# Designing a minibinder against LP1G.18

The target is LP1G.18, from Lysinibacillus.

Target sequence: MILVINEKESAVLALHLAIMRKSYKKLIKRDYKARRDVLMQSYDYLLEMVKEAVESENEVNEVHLDELDREVLCAVLSSYVDKLGEIDLNEEMIEQLQTMKELELRCKELMQCEHETA

Starting binder: SEEEEEEEEEEEEEEEEEEEEIEEILSAAFKFLRLFRGVFKNKPKLRKEIIKSNLSIIELLLDLTGDPELRKKYKPLLQAELQEEEEEEEEEQ

The two are predicted to dock like this:
């Protein structure tokens, strides 16, 4: 699967992954250890790739995701959307929420098409 | 079960450093803000959107921590980042 992200999406996602890493690690503590380890590897891969996308200065970047990477990304995006839905948002946070919702939808649509990356 | 609870208790060592980890999270966030400012220096409208929205998220984190010492330390840094963004808009005129 290839996730296509623009500059804004990359920057928003990069910061979000950086600040939510510990919270995600706590969320998956209920899973068994071997699974927790591979999920955190996927999390760190996502963070690294998105950070590199920002540093590239390309307007659009392609990030290659396997099934676990996609699972982690969807979980992070879903948690973010849920948390922001519980609070009052200002205009900037509403824009960031919209960006993350669009990413979540694209990630889910690629899963439905079910041709993993070519 | 009790085995799983014991494993989580052993991993709770990272929770003992929770305040230090929050500060580490904040430091990483500001490091990314500085990165974005450099990367998007030639796209001021995009830079403003990215920095202001991410500053709002960082401020939310500070408010959620409930730690007045972290707020005292990092609120001025948030304001400084916003002020730099306003100054760069003027330079682009």

Nothing here is measured in a laboratory: every structure is predicted, and each mutation's effect is judged from the computed interface.

## The binder's two contact helices

What happens with tyrosine in place of the binder's Glu11, aspartate for Glu21, leucine for Phe36 and phenylalanine for Ile57? Glu11 grazes the target's Lys29 and Glu21 pairs with its Lys22; Phe36 rests on the target's Ala11, Leu15 and Val54, and Ile57 on its Leu84, Met93 and Gln96. The step is predicted to be strongly deleterious, so the starting design remains the reference, the best so far. Leu36 reaches only Ala11, while Phe57 shifts toward the target's Ile19 and Tyr80. Disturbed hydrophobic packing is a likely cause.

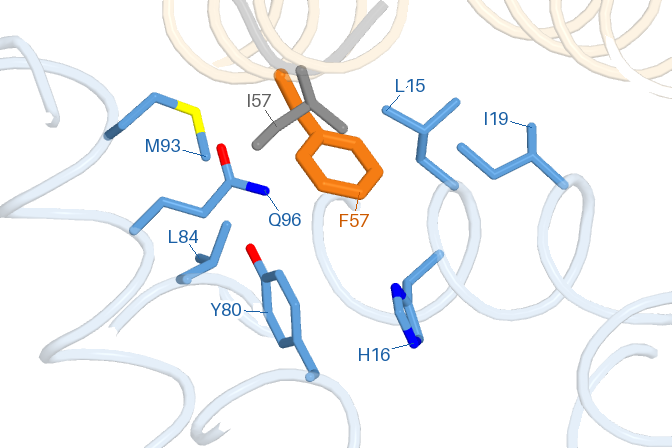
Phenylalanine in place of Ile57 near the target's Ile19, Tyr80 and Met93, with the old side chain gray, the new one orange and target residues blue. In every panel, a dashed line is a polar contact in that particular model; the text follows the consensus of the predictions, so the two can differ.

Can the binder take leucine in place of Phe32, valine for Lys43, phenylalanine for Lys52 and valine for Leu61? In that order, the originals touch the target's Ala14, Ala18 and Lys51; its Glu7 and Glu59; its Glu92, faintly; and its Ile19. The calculation heavily disfavors the set. No reliable binding arrangement emerges, so contacts cannot tell us why.

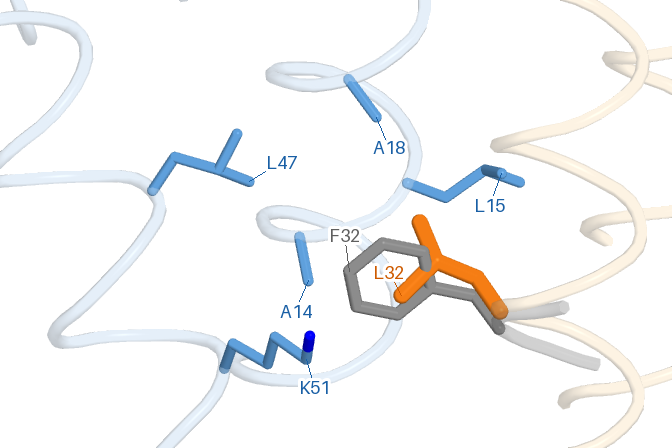
Leucine in place of Phe32, with the target's Ala14, Ala18 and Lys51.

How about aspartate in place of Glu15, arginine for Glu18, glutamine for Glu49 and alanine for Leu60? The first two hardly engage the target, but Glu49 forms a salt bridge with its Lys8 and Leu60 leans on its Ile87. This variant underperforms in silico. Gln49 gives up the bridge and Ala60 offers Ile87 less surface; either could matter.

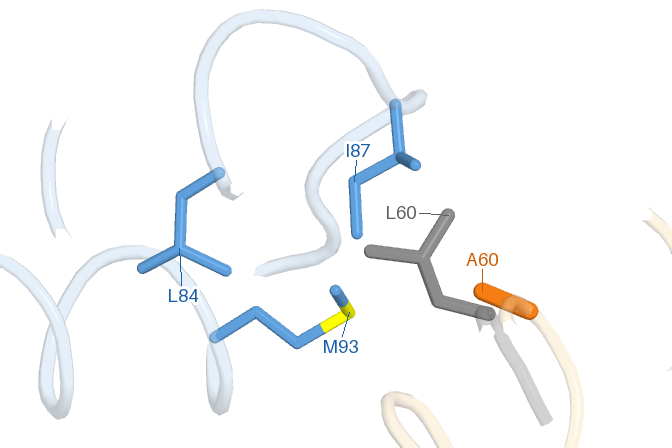
Alanine in place of Leu60, with the target's Leu84, Ile87 and Met93.

What does methionine in place of Ile25, which lies against the target's Ile19, do alone? It is predicted to be beneficial, and this design becomes the reference. Met25 keeps Ile19 and reaches the target's Met20, while the binder's Ala28 settles onto the target's Ala18 and Ile19. A longer, unbranched chain seems to suit this hydrophobic patch.

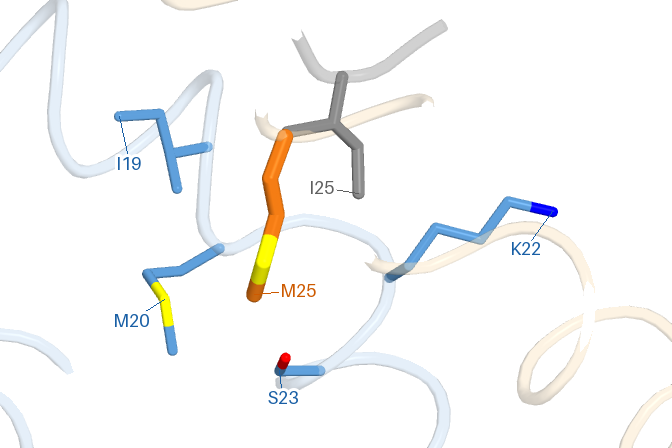
Methionine in place of Ile25, with the target's Ile19 and Met20.

## The binder's loop and the charged margins

What follows from aspartate in place of both Glu6 and Glu24, glutamine for Lys43 and alanine for Leu46? Glu6 has no steady partner, Glu24 pairs with the target's Lys22, Lys43 bridges to its Glu7, and Leu46 covers its Glu7 and Lys8. The step underperforms badly in silico. Asp24 keeps its salt bridge, but Gln43 and Ala46 only skim the target, suggesting that the loop region has lost its hold.

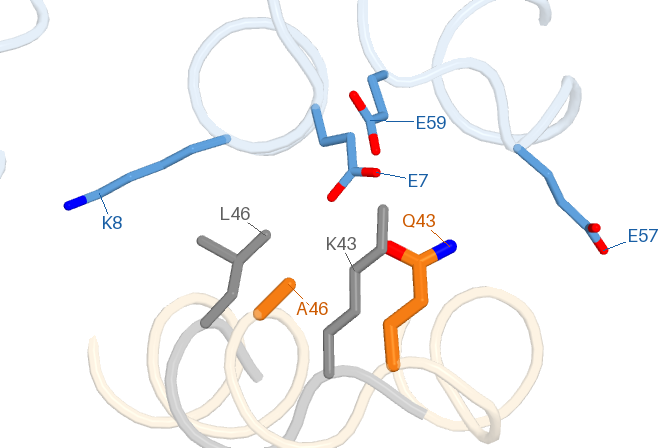
Glutamine in place of Lys43 and alanine in place of Leu46, with the target's Glu7 and Lys8.

Where do methionine in place of Glu14, lysine for Glu21 and alanine for Met25 lead? Glu14 makes no lasting contact, Glu21 hydrogen-bonds to the target's Ser23, and Met25 spans its Ile19 and Met20. The predicted effect is severely deleterious. Ala25 falls short of Met20, and Lys21 loses the hydrogen bond and brings positive charge near the target's Lys26. Both plausibly contribute.

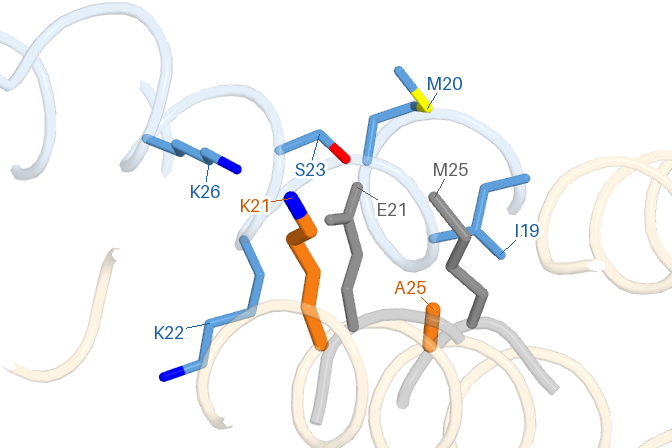
Lysine in place of Glu21 and alanine in place of Met25, with the target's Met20, Ser23 and Lys26.

What of asparagine in place of Glu14, with phenylalanine for both Leu35 and Leu60? The leucines touch the target's Glu55 and Ile87, respectively, and Glu14 is unengaged. The step is predicted to be neutral, and the reference stays. Phe35 spreads onto the target's Lys51 and Val54, and Phe60 keeps Ile87. There appears to be room for rings, but extra contact need not bring a gain.

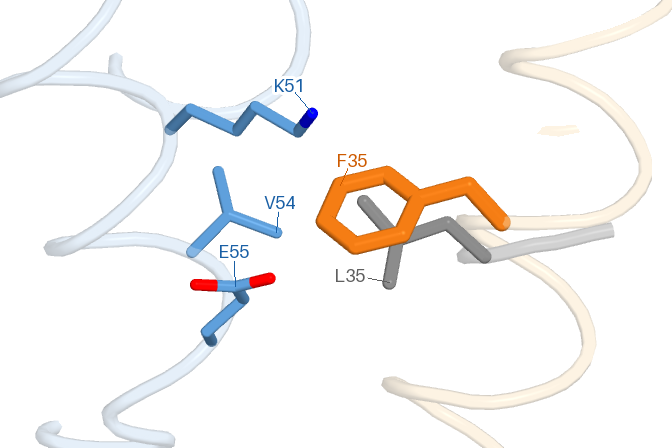
Phenylalanine in place of Leu35, with the target's Lys51, Val54 and Glu55.

Does aspartate in place of Glu13, which has no steady target contact, make a difference? The calculation neither favors nor disfavors it, so it is not kept. Asp13 merely brushes the target's Lys29, as might be expected of a similar residue outside the main interface.

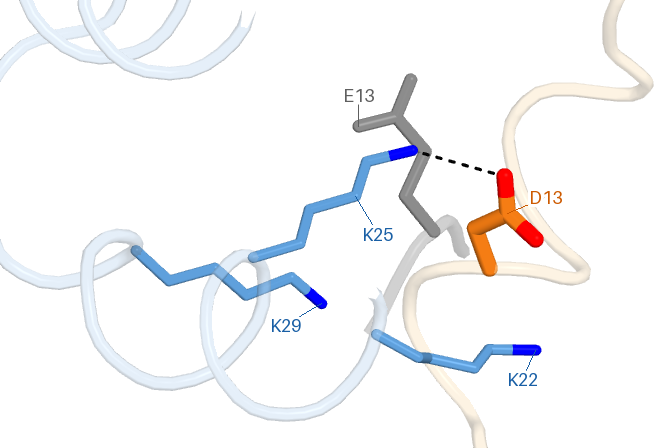
Aspartate in place of Glu13, with the target's Lys22, Lys25 and Lys29.

And alanine in place of Glu17, methionine for Glu21, arginine for Lys43 and aspartate for Asn54? Both glutamates touch the target's Lys22, and Glu21 also its Ser23; Lys43 pairs with its Glu7, and Asn54 meets its Leu15. In silico this variant roughly matches the reference, which stands. Arg43 bridges to the target's Glu7 and Glu59, so either positive side chain may serve. Met21 loses the bond to Ser23, which therefore looks dispensable.

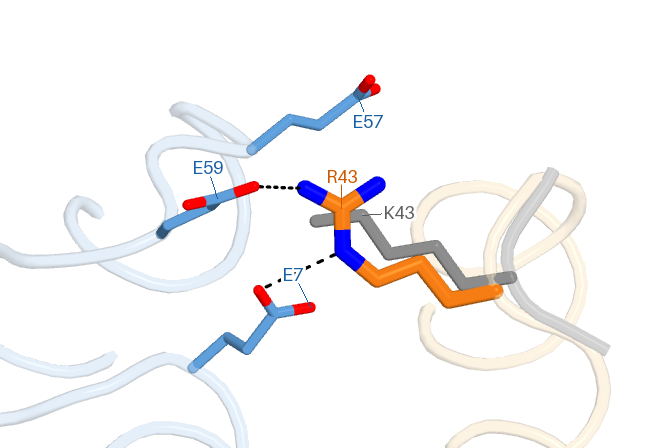
Arginine in place of Lys43, with the target's Glu7 and Glu59.

## The face around the target's Leu15 and Ala18

What comes of leucine in place of Phe32, phenylalanine for Leu46 and arginine for Lys52? Phe32 covers the target's Ala14, Leu15, Ala18 and Lys51, Leu46 its Glu7 and Lys8, and Lys52 its Glu92. The calculation disfavors this step. Phe46 keeps the same partners and Arg52 adds a salt bridge to Glu92, but Leu32 retains only Leu15. Leucine may lack the reach for this patch.

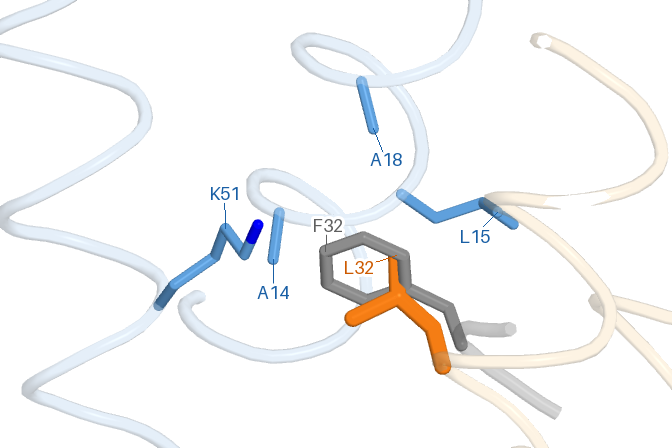
Leucine in place of Phe32, with the target's Ala14, Leu15, Ala18 and Lys51.

How does the binder fare with serine in place of Glu13, aspartate for Glu18 and lysine for Ala28? Glu13 is free, Glu18 pairs with the target's Lys26, and Ala28 sits against its Ala18 and Ile19. The mutations are predicted to be deleterious. Asp18 preserves the bridge, whereas Lys28 scarcely meets Ala18 and loses Ile19. A long, charged chain probably fits poorly where the helices approach closely.

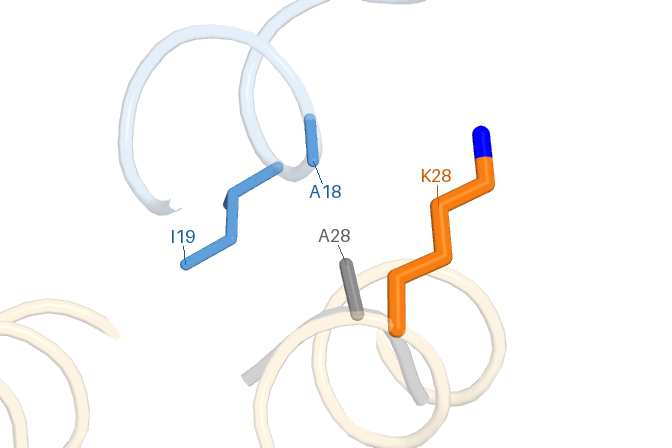
Lysine in place of Ala28, with the target's Ala18 and Ile19.

What about alanine in place of both Glu24 and Asn54, and threonine for Ile50? Glu24 forms a salt bridge with the target's Lys22, Asn54 touches its Leu15, and Ile50 its Ala11. The variant outperforms the reference in silico and replaces it. Each smaller residue keeps its neighbor, though the salt bridge goes, and the backbone of the binder's Ser53 now hydrogen-bonds to the target's Gln96. Less bulk may let the second helix settle better, but no mutation can be credited individually.

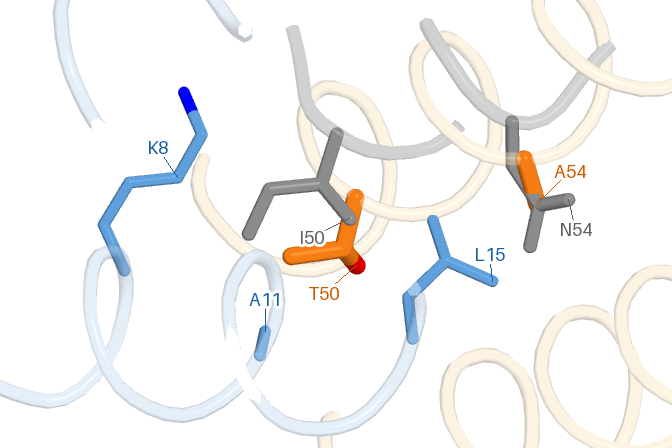
Threonine in place of Ile50 and alanine in place of Asn54, with the target's Ala11 and Leu15.

What results from aspartate in place of Leu35, leucine for Phe36 and arginine for Leu46? Leu35 now rests on the target's Lys51, Phe36 on its Ala11, Leu15 and Val54, and Leu46 on its Glu7 and Lys8. The step is strongly disfavored by the calculation. Arg46 keeps its neighbors, but Asp35 disengages and Leu36 just grazes Val54. As in the first step, losing the ring at position 36 is a suspect.

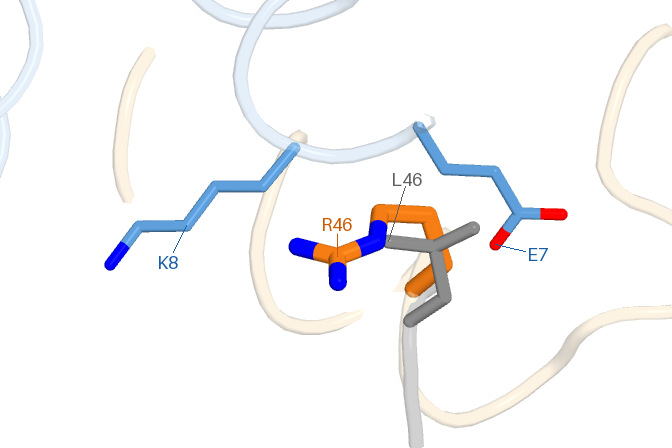
Arginine in place of Leu46, with the target's Glu7 and Lys8.

How do methionine in place of Phe32, tyrosine for Phe40, arginine for Lys52 and glutamine for Glu85 work together? Phe32 covers the target's Ala14, Leu15, Ala18 and Lys51, Phe40 touches its Ala11 and Val54, Lys52 brushes its Glu92, and Glu85 has no partner. The calculation favors the combination, giving a new reference. Met32 loses Lys51 but keeps the hydrophobic patch that leucine largely let go. Arg52 packs against Glu92, while Tyr40 touches the target only lightly. These contacts do not clearly explain the gain.

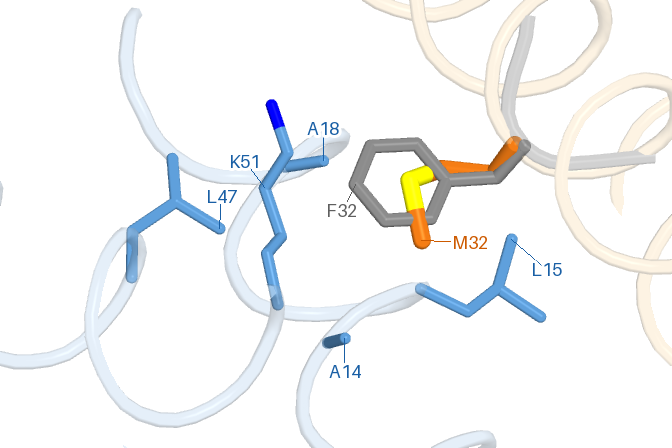
Methionine in place of Phe32, with the target's Ala14, Leu15 and Ala18.

## Around the target's Gln96 and Lys8

What is the effect of alanine in place of Ser53, isoleucine for Leu61 and histidine for Leu78? Ser53 packs against the target's Gln96 and bonds to it through the backbone; neither leucine has a steady target contact. The step is predicted to be beneficial and becomes the reference. Ala53 keeps the same interactions, Ile61 grazes the target's Ile19, and His78 stays uninvolved. With contacts so little changed, alanine's preference for helices is only one possible explanation.

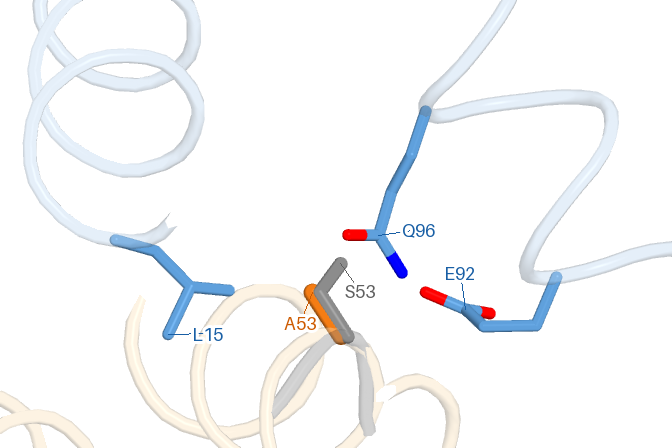
Alanine in place of Ser53, with the target's Leu15, Glu92 and Gln96.

What if we put glutamine in place of both Glu17 and Met32, serine for Glu20 and glutamate for Ala53? Glu17 is unengaged, Glu20 pairs with the target's Lys22, Met32 covers its Ala14, Leu15 and Ala18, and Ala53 meets its Gln96. The result underperforms in silico. Glu53 gains a salt bridge to the target's Lys8, but Ser20 forfeits the one to Lys22 and Gln32 loses Ala14. A polar amide on that hydrophobic patch is likely a liability.

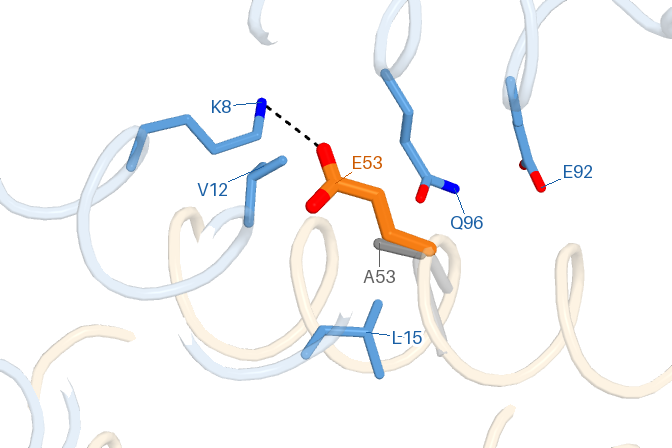
Glutamate in place of Ala53, with the target's Lys8 and Gln96.

How does the interface respond to isoleucine in place of Met32, asparagine for Leu35, and methionine for both Ala54 and Ile57? Met32 holds the same patch, Leu35 touches the target's Glu55, Ala54 its Leu15, and Ile57 its Leu15, His16, Ile19 and Met93. The prediction is sharply deleterious. Ile32 retains only the target's Ala18, Asn35 nearly loses contact, and Met57 trades His16 for the target's Tyr80. Met54 may also crowd Leu15, which the binder's Phe36 no longer touches.

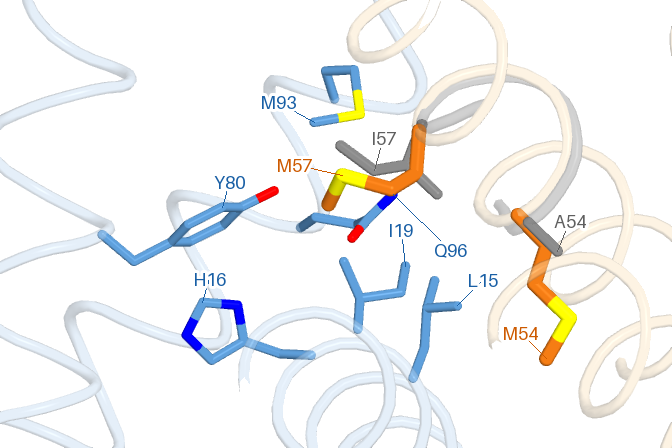
Methionine in place of Ile57 and Ala54, with the target's Leu15, His16, Tyr80 and Met93.

What happens with glutamine in place of Glu17, glycine for Glu18, tryptophan for Tyr40 and methionine for Leu46? The glutamates contribute little contact, Tyr40 skims the target's Glu7, Ala11 and Val54, and Leu46 lies on its Glu7 and Lys8. The calculation disfavors the step. Trp40 packs against Ala11 and Val54, and Met46 keeps leucine's partners, but the binder's Glu49 loses its bridge to Lys8. That loss, or glycine loosening the helix, could be responsible.

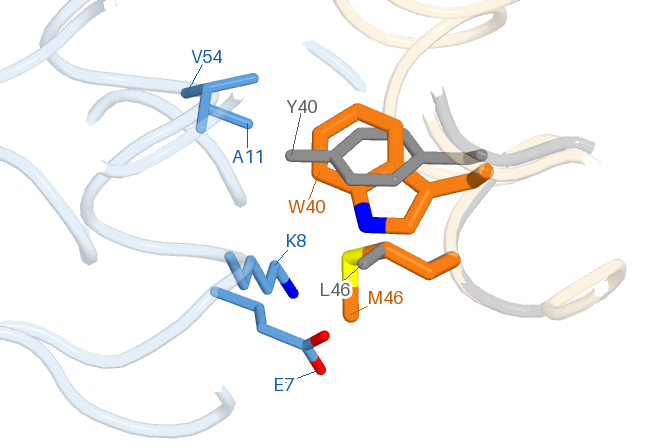
Tryptophan in place of Tyr40 and methionine in place of Leu46, with the target's Glu7, Lys8, Ala11 and Val54.

## The whole interface

The best design is the reference that acquired Ala53, Ile61 and His78. It also carries forward Ala24, Met25, Met32, Tyr40, Thr50, Arg52, Ala54 and Gln85. It far outperforms the starting design in silico, with a confidently predicted interface.

Final binder: SEEEEEEEEEEEEEEEEEEEEIEAMLSAAFKMLRLFRGVYKNKPKLRKETIRAALSIIELILDLTGDPELRKKYKPLHQAELQEQEEEEEEEQ

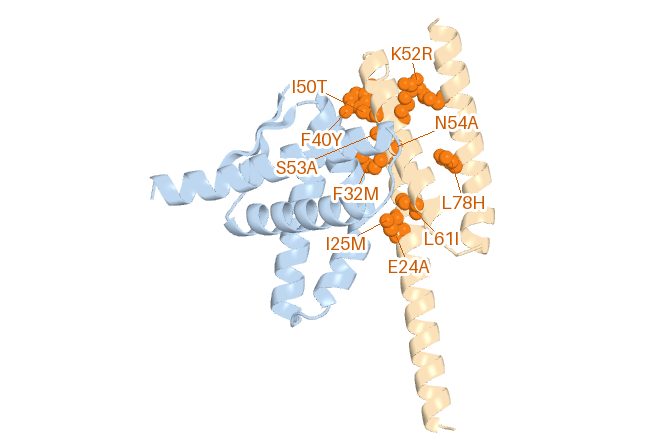
The final complex, with the target pale blue, the binder pale orange and side chains that differ from the start as orange spheres.

What does this target want? The predictions favor hydrophobic cover over its Ala11, Ala14, Leu15, Ala18 and Ile19, supplied by the binder's Met25, Met32, Phe36 and Ile57, the last also reaching the target's Met93. Position 32 accepts methionine or phenylalanine, and position 35 leucine or phenylalanine. Small residues appear to suit positions 28, 50, 53 and 54. At the margins, the calculation favors lysine or arginine at 43 facing the target's Glu7, leucine at 46, and acidic residues at 20, 21 and 49 facing its Lys22, Lys26 and Lys8.

The predictions argue against shrinking Met25 or Phe36, putting leucine, isoleucine or glutamine at 32, making position 35 polar, and placing lysine at 21 or 28. Only Met25's benefit is isolated by a single mutation; the other preferences are inferred from mutations made together.